# Designing a minibinder against an AraC family regulator

Our target is an AraC family transcriptional regulator from Bacillota.

Target sequence: MEIVRVVELPRCSMVSSGCSTEQDPFTEDGLLMRFDRWWSAVDAERQDKFFPRDFMWFDRERNGLVWYYAASPMPATTEGFEIIDFPGGMYAAAVARDGDDEDGNRVRKTIADWIVDSGSLEFDPSRGHSELFHVITSTAAAEALGYSQLEILVPVRPRL

Starting binder: SEEEEIVDFMRGLLYAYAFKNGNDDPEEVEEYVEKFRDLVEEEWDSEDDDSDVLVIPLPLPDGLGVTIYFIFKEPKKKK

The two are predicted to dock like this:
């Protein structure tokens, strides 16, 4: 069961992996896996309360995946990864099964329909991405459950 | 019930977030779930027709914050 909700993300600095155009974006020693190792080490020194700090999106212009991490505080070095100014704002969000394209497409349609039905919100094309997503199920939990969960966040703004 | 479905969803979401971030303290998660349950129950029993949004702040370290809004559908049977 999915419930669509609005998530308001803060405007903040984030660290970016850059755009990965590798055939397998998660190949060992590839851009995204090097980024994952870096931010996971930074994140291990911090106690998050309950919200994931990493976000991915697909950059259609560069045809590749980009991964962001919201470091707070920002570490003294980001190991050559770029710091970006993340605009923040409201997102309509729901959860799909990771790796299940049919379920992902169904949930994206559910979110889109929910935005229209709200009467008060609309898609916000000004954020620089059409959606953000992140896996919210640890590897160990996914092995026990038999699937992994992907949170999809679609940028929205008040309608005029 | 729709109320129970929302609470069960939030419990699952909070556990997923906690596990992903290496937080395996179920007592902390359940305390937050109980506060959330109380907010949902108060909203469901409210006679105030203007109360249709549940606001859940999730604090982050160093003063950053994420806010989650659940938007309840208005009952059709009352004005």

All the structures and binding outcomes we discuss are computed predictions, not measurements.

## Around the target's Arg46–Pro52 loop

We begin with two replacements in the binder: phenylalanine in place of Leu14, in helix 1, and glutamate in place of Pro61, in strand 1. Leu14 rests on the target's Phe50, while Pro61 only grazes its Asp48.

This mutant is expected to be a much stronger binder, and it becomes the parent sequence on which we build. Phe14 keeps the Phe50 contact. Glu61 lies along target Arg46, Gln47 and Asp48, hydrogen bonding to the Gln47 backbone and, through its own backbone, to Asp48. Aromatic packing, the new bonds or both may outweigh having two negative charges close together.

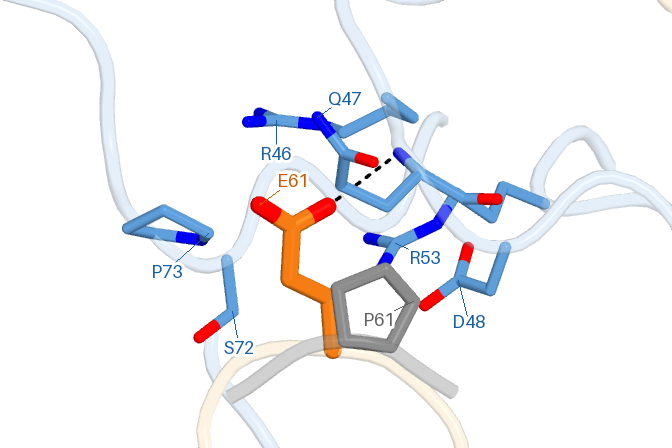
Glutamate (orange) in place of Pro61 (gray), with target residues including Arg46, Gln47 and Asp48 in blue. In every panel, a dashed line is a polar contact in that particular model; the text goes by what most predictions agree on, which may be fewer bonds.

Now take leucine in place of both Ala18, in helix 1, and Phe70, in strand 2. These touch target Phe50 and Arg5, respectively. The prediction is a much weaker binder, with no reliable placement on the target. Crowding at position 18 or loss of the ring at 70 could be responsible.

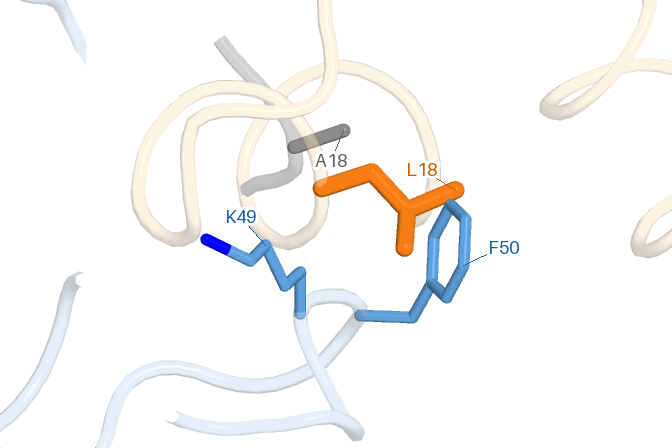
Leucine in place of Ala18, overlaid on the parent's pose beside target Lys49 and Phe50.

## Helix 1 and the target's Ile136 and Glu151

Next come valine in place of Leu13 and threonine in place of Lys20. Leu13 only brushes the target. Lys20 touches target Pro52 and Ile136, forms a salt bridge with Asp54 and hydrogen bonds to the Val135 backbone.

We expect a much weaker binder. Thr20 finds the backbone of target Ile136 and Thr137, but is short and uncharged. The lost salt bridge is a plausible cause, though Val13 may contribute.

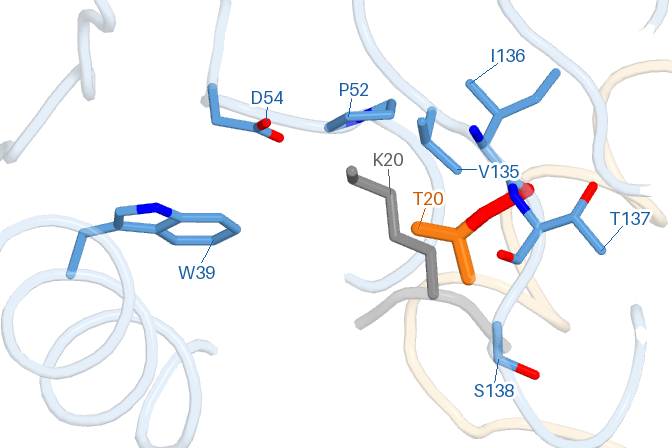
Threonine in place of Lys20, near target Asp54, Val135, Ile136 and Thr137.

What about tryptophan in place of Tyr17? The tyrosine nestles against target Phe50, Phe51, Pro52 and Ile136, and hydrogen bonds to Arg5 and Glu151. This mutant is expected to be a weaker binder. Tryptophan keeps the nonpolar contacts but loses those bonds, suggesting that the hydroxyl matters.

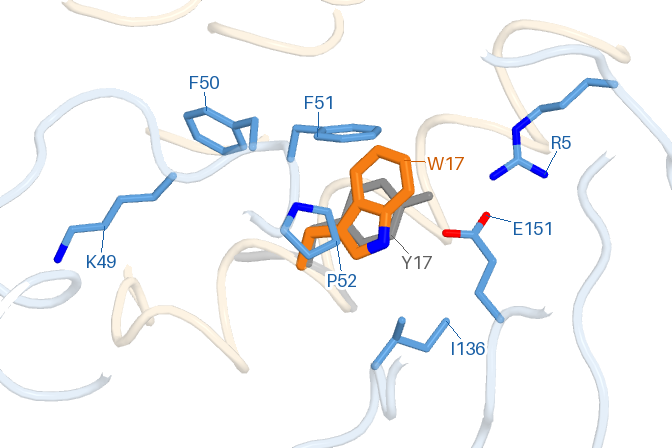
Tryptophan in place of Tyr17, among target Arg5, Phe50, Ile136 and Glu151.

With valine in place of Tyr17, at that same site, a much weaker binder is predicted. Valine also reaches the nonpolar neighbors without the hydrogen bonds, and probably fills the space less well than a ring.

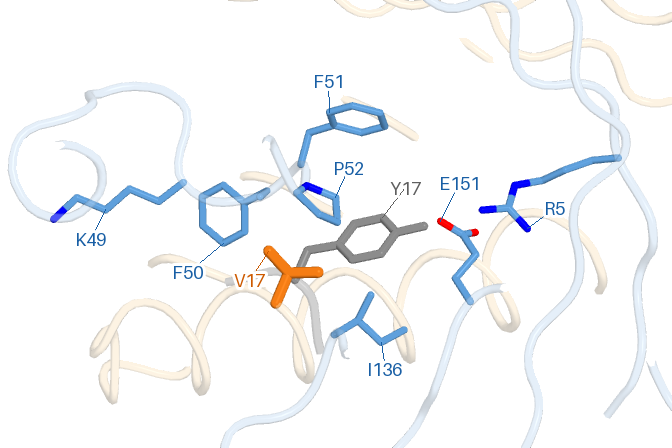
Valine in place of Tyr17, with target Phe50, Phe51, Pro52 and Ile136.

## Strand 1 and the adjoining loop

Consider tryptophan in place of Ala18, beside target Phe50, with phenylalanine in place of Glu61, which bonds to target Gln47 and Asp48. The pair is expected to give a weaker binder. Trp18 adds contact with target Lys49, but binder Asn21 loses its hold there. Phe61 touches target Asp48 and Ser72 without hydrogen bonding. The added bulk apparently fails to repay the lost polar contacts.

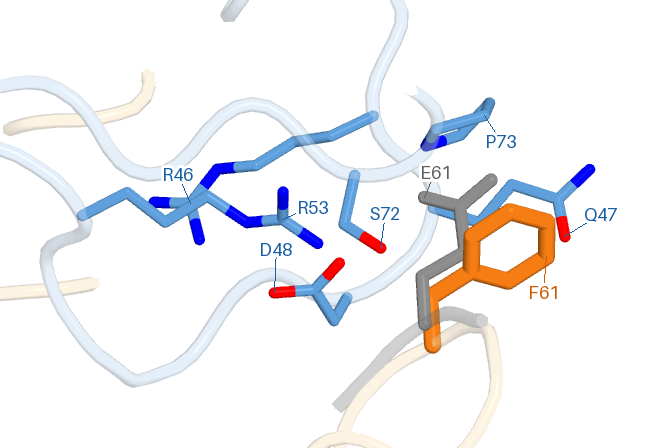
Phenylalanine in place of Glu61, near target Gln47, Asp48 and Ser72.

In the binder's loops, we have methionine in place of Glu47 and glutamate in place of Asp62. Glu47 has no lasting target contact; Asp62 touches target Ser72 and Pro73, hydrogen bonding to the serine.

Here we expect a stronger binder, and both replacements enter the parent sequence. Met47 still has no steady partner, and Glu62 keeps the same neighbors but loses the hydrogen bond. The contacts don't explain this gain.

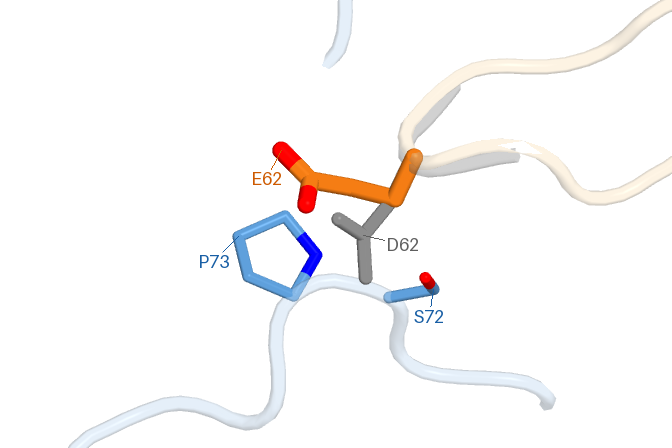
Glutamate in place of Asp62, beside target Ser72 and Pro73.

The next mutant carries isoleucine in place of Phe14, which sits on target Phe50, and leucine in place of Glu61, the partner of target Gln47 and Asp48. It is expected to be a much weaker binder. Both new residues reach those neighbors, but Leu61 makes no hydrogen bonds to them, and binder Ala18 and Val29 lose touch with Phe50. Either loss could loosen the grip on this target loop.

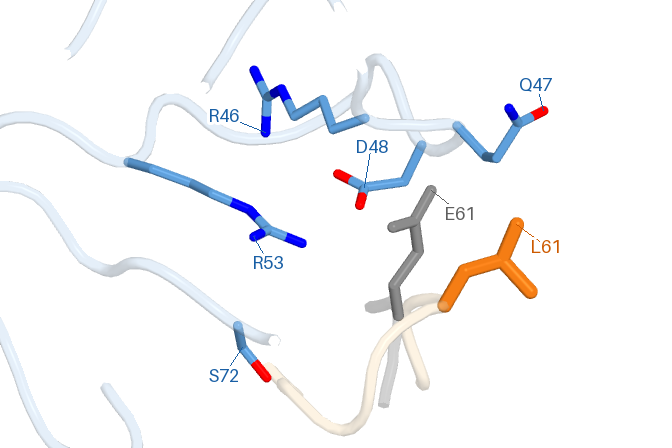
Leucine in place of Glu61, alongside target Arg46, Gln47 and Asp48.

## Strand 2 and helix 1

On strand 2 we try tyrosine in place of Phe70, against target Arg5, and threonine in place of Ile71, against target Trp114. The expected result is a much weaker binder. Tyr70 still meets Arg5, whereas Thr71 hardly reaches Trp114. A smaller, polar side chain probably covers that ring poorly, although we cannot exclude a cost from Tyr70.

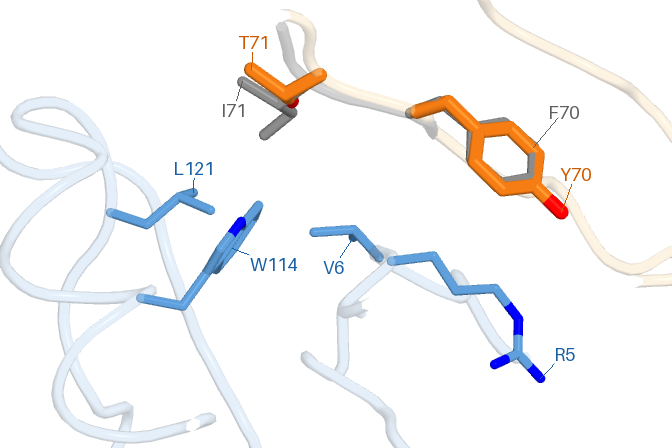
Tyrosine in place of Phe70 and threonine in place of Ile71, with target Arg5 and Trp114.

Now glutamine in place of Tyr17 accompanies aspartate in place of Glu62. Recall that Tyr17 bonds to target Arg5 and Glu151, while Glu62 touches target Ser72 and Pro73. A weaker binder is predicted. Asp62 recovers its bond to Ser72, but Gln17 loses target Arg5, Glu151 and Ile136. Polarity alone seems a poor substitute for tyrosine's reach and shape, though the reversal at 62 may also count.

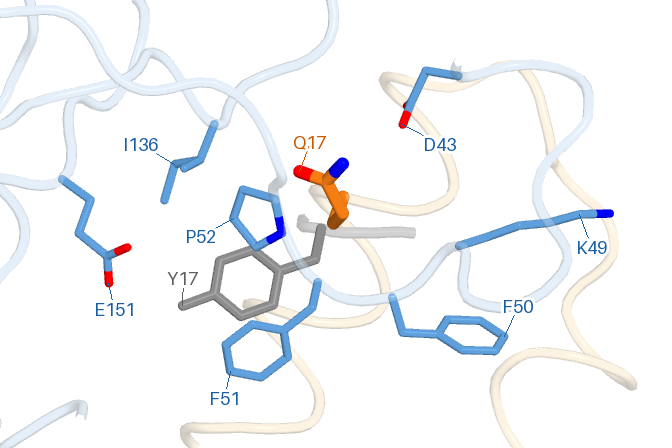
Glutamine in place of Tyr17, near target Phe50, Pro52, Ile136 and Glu151.

Suppose we put aspartate in place of Met10 and serine in place of Leu64. Met10, in helix 1, skims target Arg5; Leu64, in strand 2, fits against target Pro10, Cys12 and Ser72. We expect a much weaker binder, and no convincing bound arrangement emerges. Making these hydrophobic residues polar might disrupt the Leu64 patch, the binder's own fold or both.

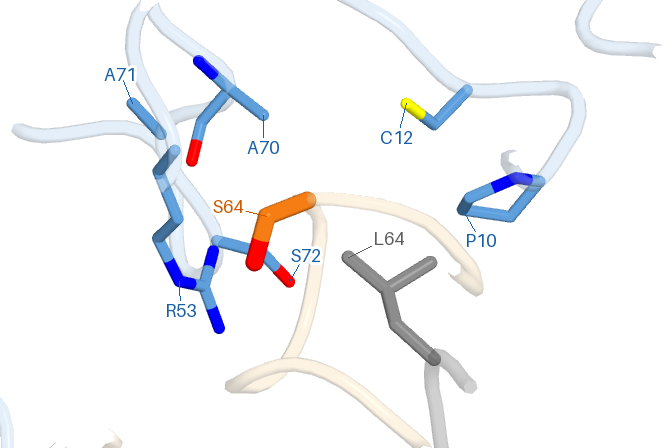
Serine in place of Leu64, overlaid on the parent's pose near target Pro10, Cys12 and Ser72.

Next we have lysine in place of Tyr17, the partner of target Arg5 and Glu151, and arginine in place of Tyr69. In strand 2, Tyr69 pairs backbones with target Val6 and hydrogen bonds to Glu8.

This mutant is expected to be a much weaker binder. The backbone pairing survives, and salt bridges form from Lys17 to target Glu151 and from Arg69 to target Glu8. Yet Lys17 misses target Arg5 and Phe51. Charge pairing apparently cannot replace what the tyrosines provide.

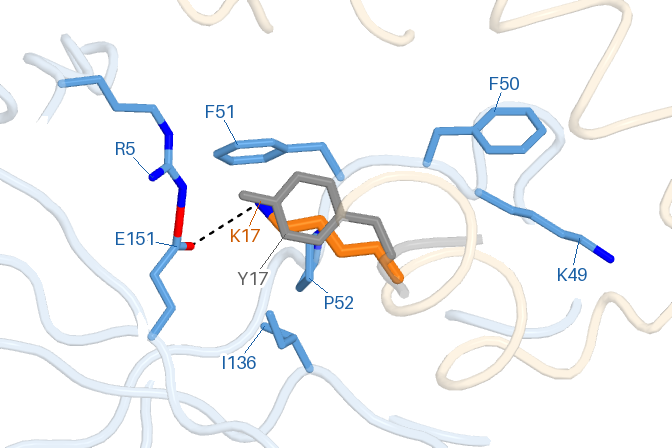
Lysine in place of Tyr17, among target Arg5, Phe51 and Glu151.

Take leucine in place of Met10, at the fringe of target Arg5, with threonine in place of Leu60, which leans from strand 1 onto target Asp48. The prediction is for a much weaker binder. Neither new residue holds a target contact. Although some contacts appear elsewhere, binder Ala18 and Val29 leave target Phe50, and binder Glu61 loses its backbone bond to Asp48. Altered packing within the binder may be shifting the interface.

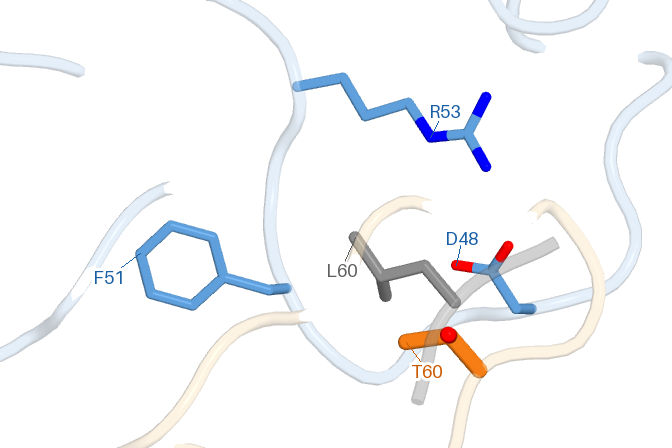
Threonine in place of Leu60, near target Asp48, Phe51 and Arg53.

Back in helix 1, we try aspartate in place of Leu13, which lightly contacts target Arg5, Val95, Ile136 and Glu151, and methionine in place of Lys20, the partner of target Asp54. Together they are expected to make a much weaker binder, whose position on the target is uncertain. Methionine cannot form the salt bridge, and aspartate may be repelled by Glu151.

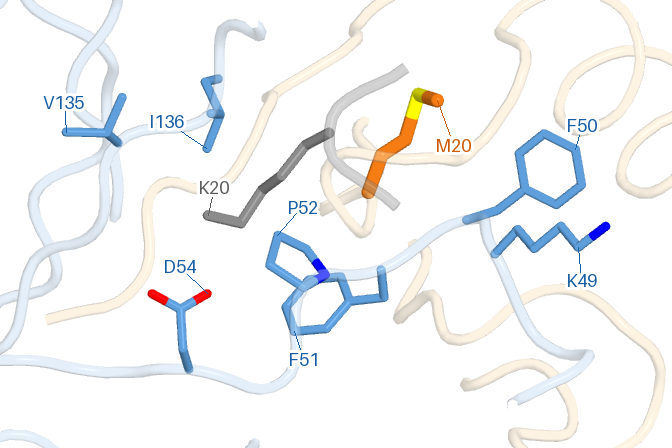
Methionine in place of Lys20, overlaid on the parent's pose near target Pro52, Asp54 and Ile136.

## Near the target's Lys49 and N-terminus

What happens with leucine in place of Asn23, a binder loop residue touching target Lys49? This mutant is expected to be a stronger binder, and it becomes the parent sequence. Leu23 reaches both Lys49 and Phe50 on the target. The benefit could come from that nonpolar contact or simply from removing asparagine from the loop.

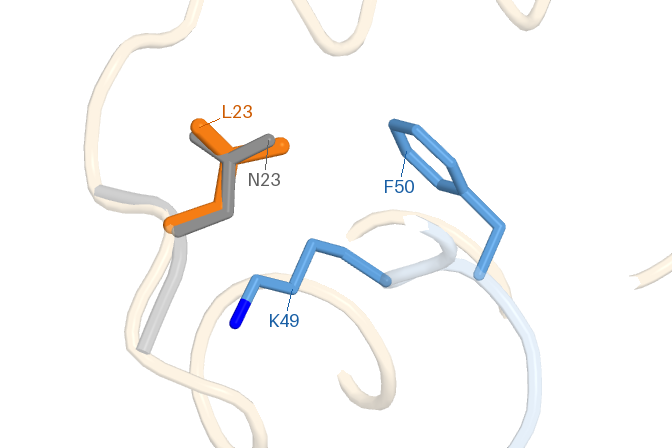
Leucine in place of Asn23, beside target Lys49 and Phe50.

Now consider leucine in place of Phe9, in helix 1, and asparagine in place of Phe70, in strand 2. Both rings lie against target Ile3 and Arg5. We expect a much weaker binder, with no dependable pose to inspect. Perhaps this patch needs broad aromatic faces, but we cannot separate the two replacements.

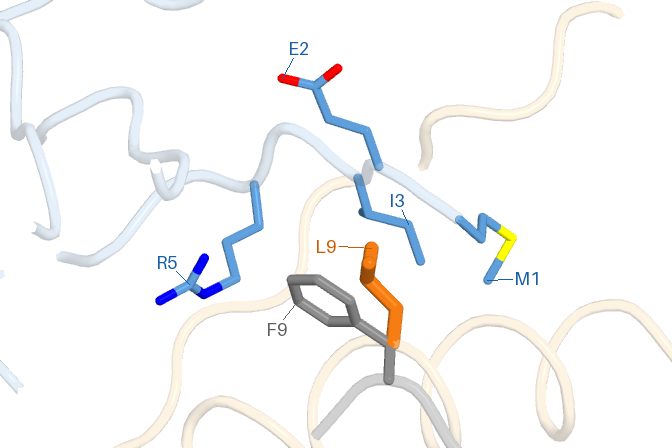
Leucine in place of Phe9, overlaid on the parent's pose near target Ile3 and Arg5.

With proline in place of Leu23, we revisit the contact with target Lys49 and Phe50. The mutant is expected to bind about equally well, so the parent sequence keeps leucine. Pro23 makes no persistent target contact. Binder Asn21 trades target Lys49 for Asp43, while binder Glu28 forms a salt bridge with Lys49. These bonds may compensate, or leucine's contacts may matter little.

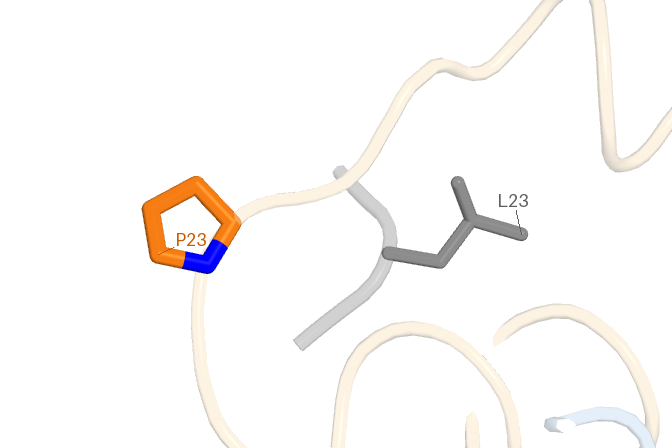
Proline in place of Leu23, with the parent overlaid on the mutant's pose and no target residue near enough to draw.

## The whole interface

Our best design carries Phe14, Leu23, Met47, Glu61 and Glu62, and is expected to be a much stronger binder than the starting one.

Final sequence: SEEEEIVDFMRGLFYAYAFKNGLDDPEEVEEYVEKFRDLVEEEWDSMDDDSDVLVIPLPLEEGLGVTIYFIFKEPKKKK

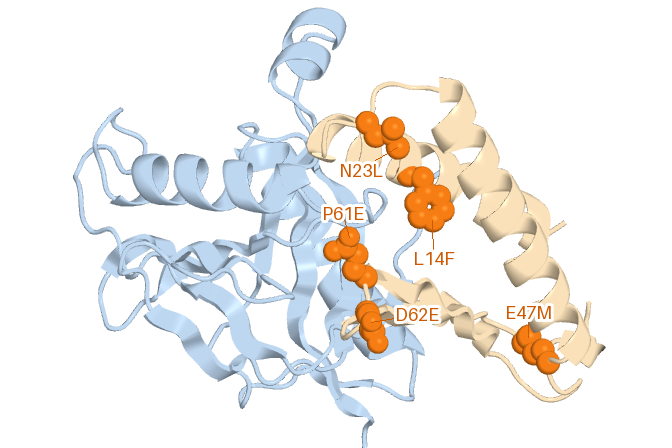
The final complex, with the target pale blue, the binder pale orange and the replaced side chains as orange spheres.

So what does this target want? In helix 1, the predictions favor tyrosine at 17, combining a ring for packing with hydrogen bonds to target Arg5 and Glu151. From paired replacements, and so less certainly, they favor lysine at 20 for target Asp54, phenylalanine at 14 and a small residue at 18 around target Phe50, and glutamate at 61 beside target Gln47 and Asp48.

Strand 2 pairs its backbone with target Val6 and Glu8. On and around it, the favored designs keep aromatic residues at 9, 69 and 70 and aliphatic ones at 60, 64 and 71. Position 23 accepts leucine or proline. The predictions discourage making the hydrophobic contacts small and polar, trading hydrogen bonds for bulk, and exchanging the two interface tyrosines for charged residues, even when salt bridges result.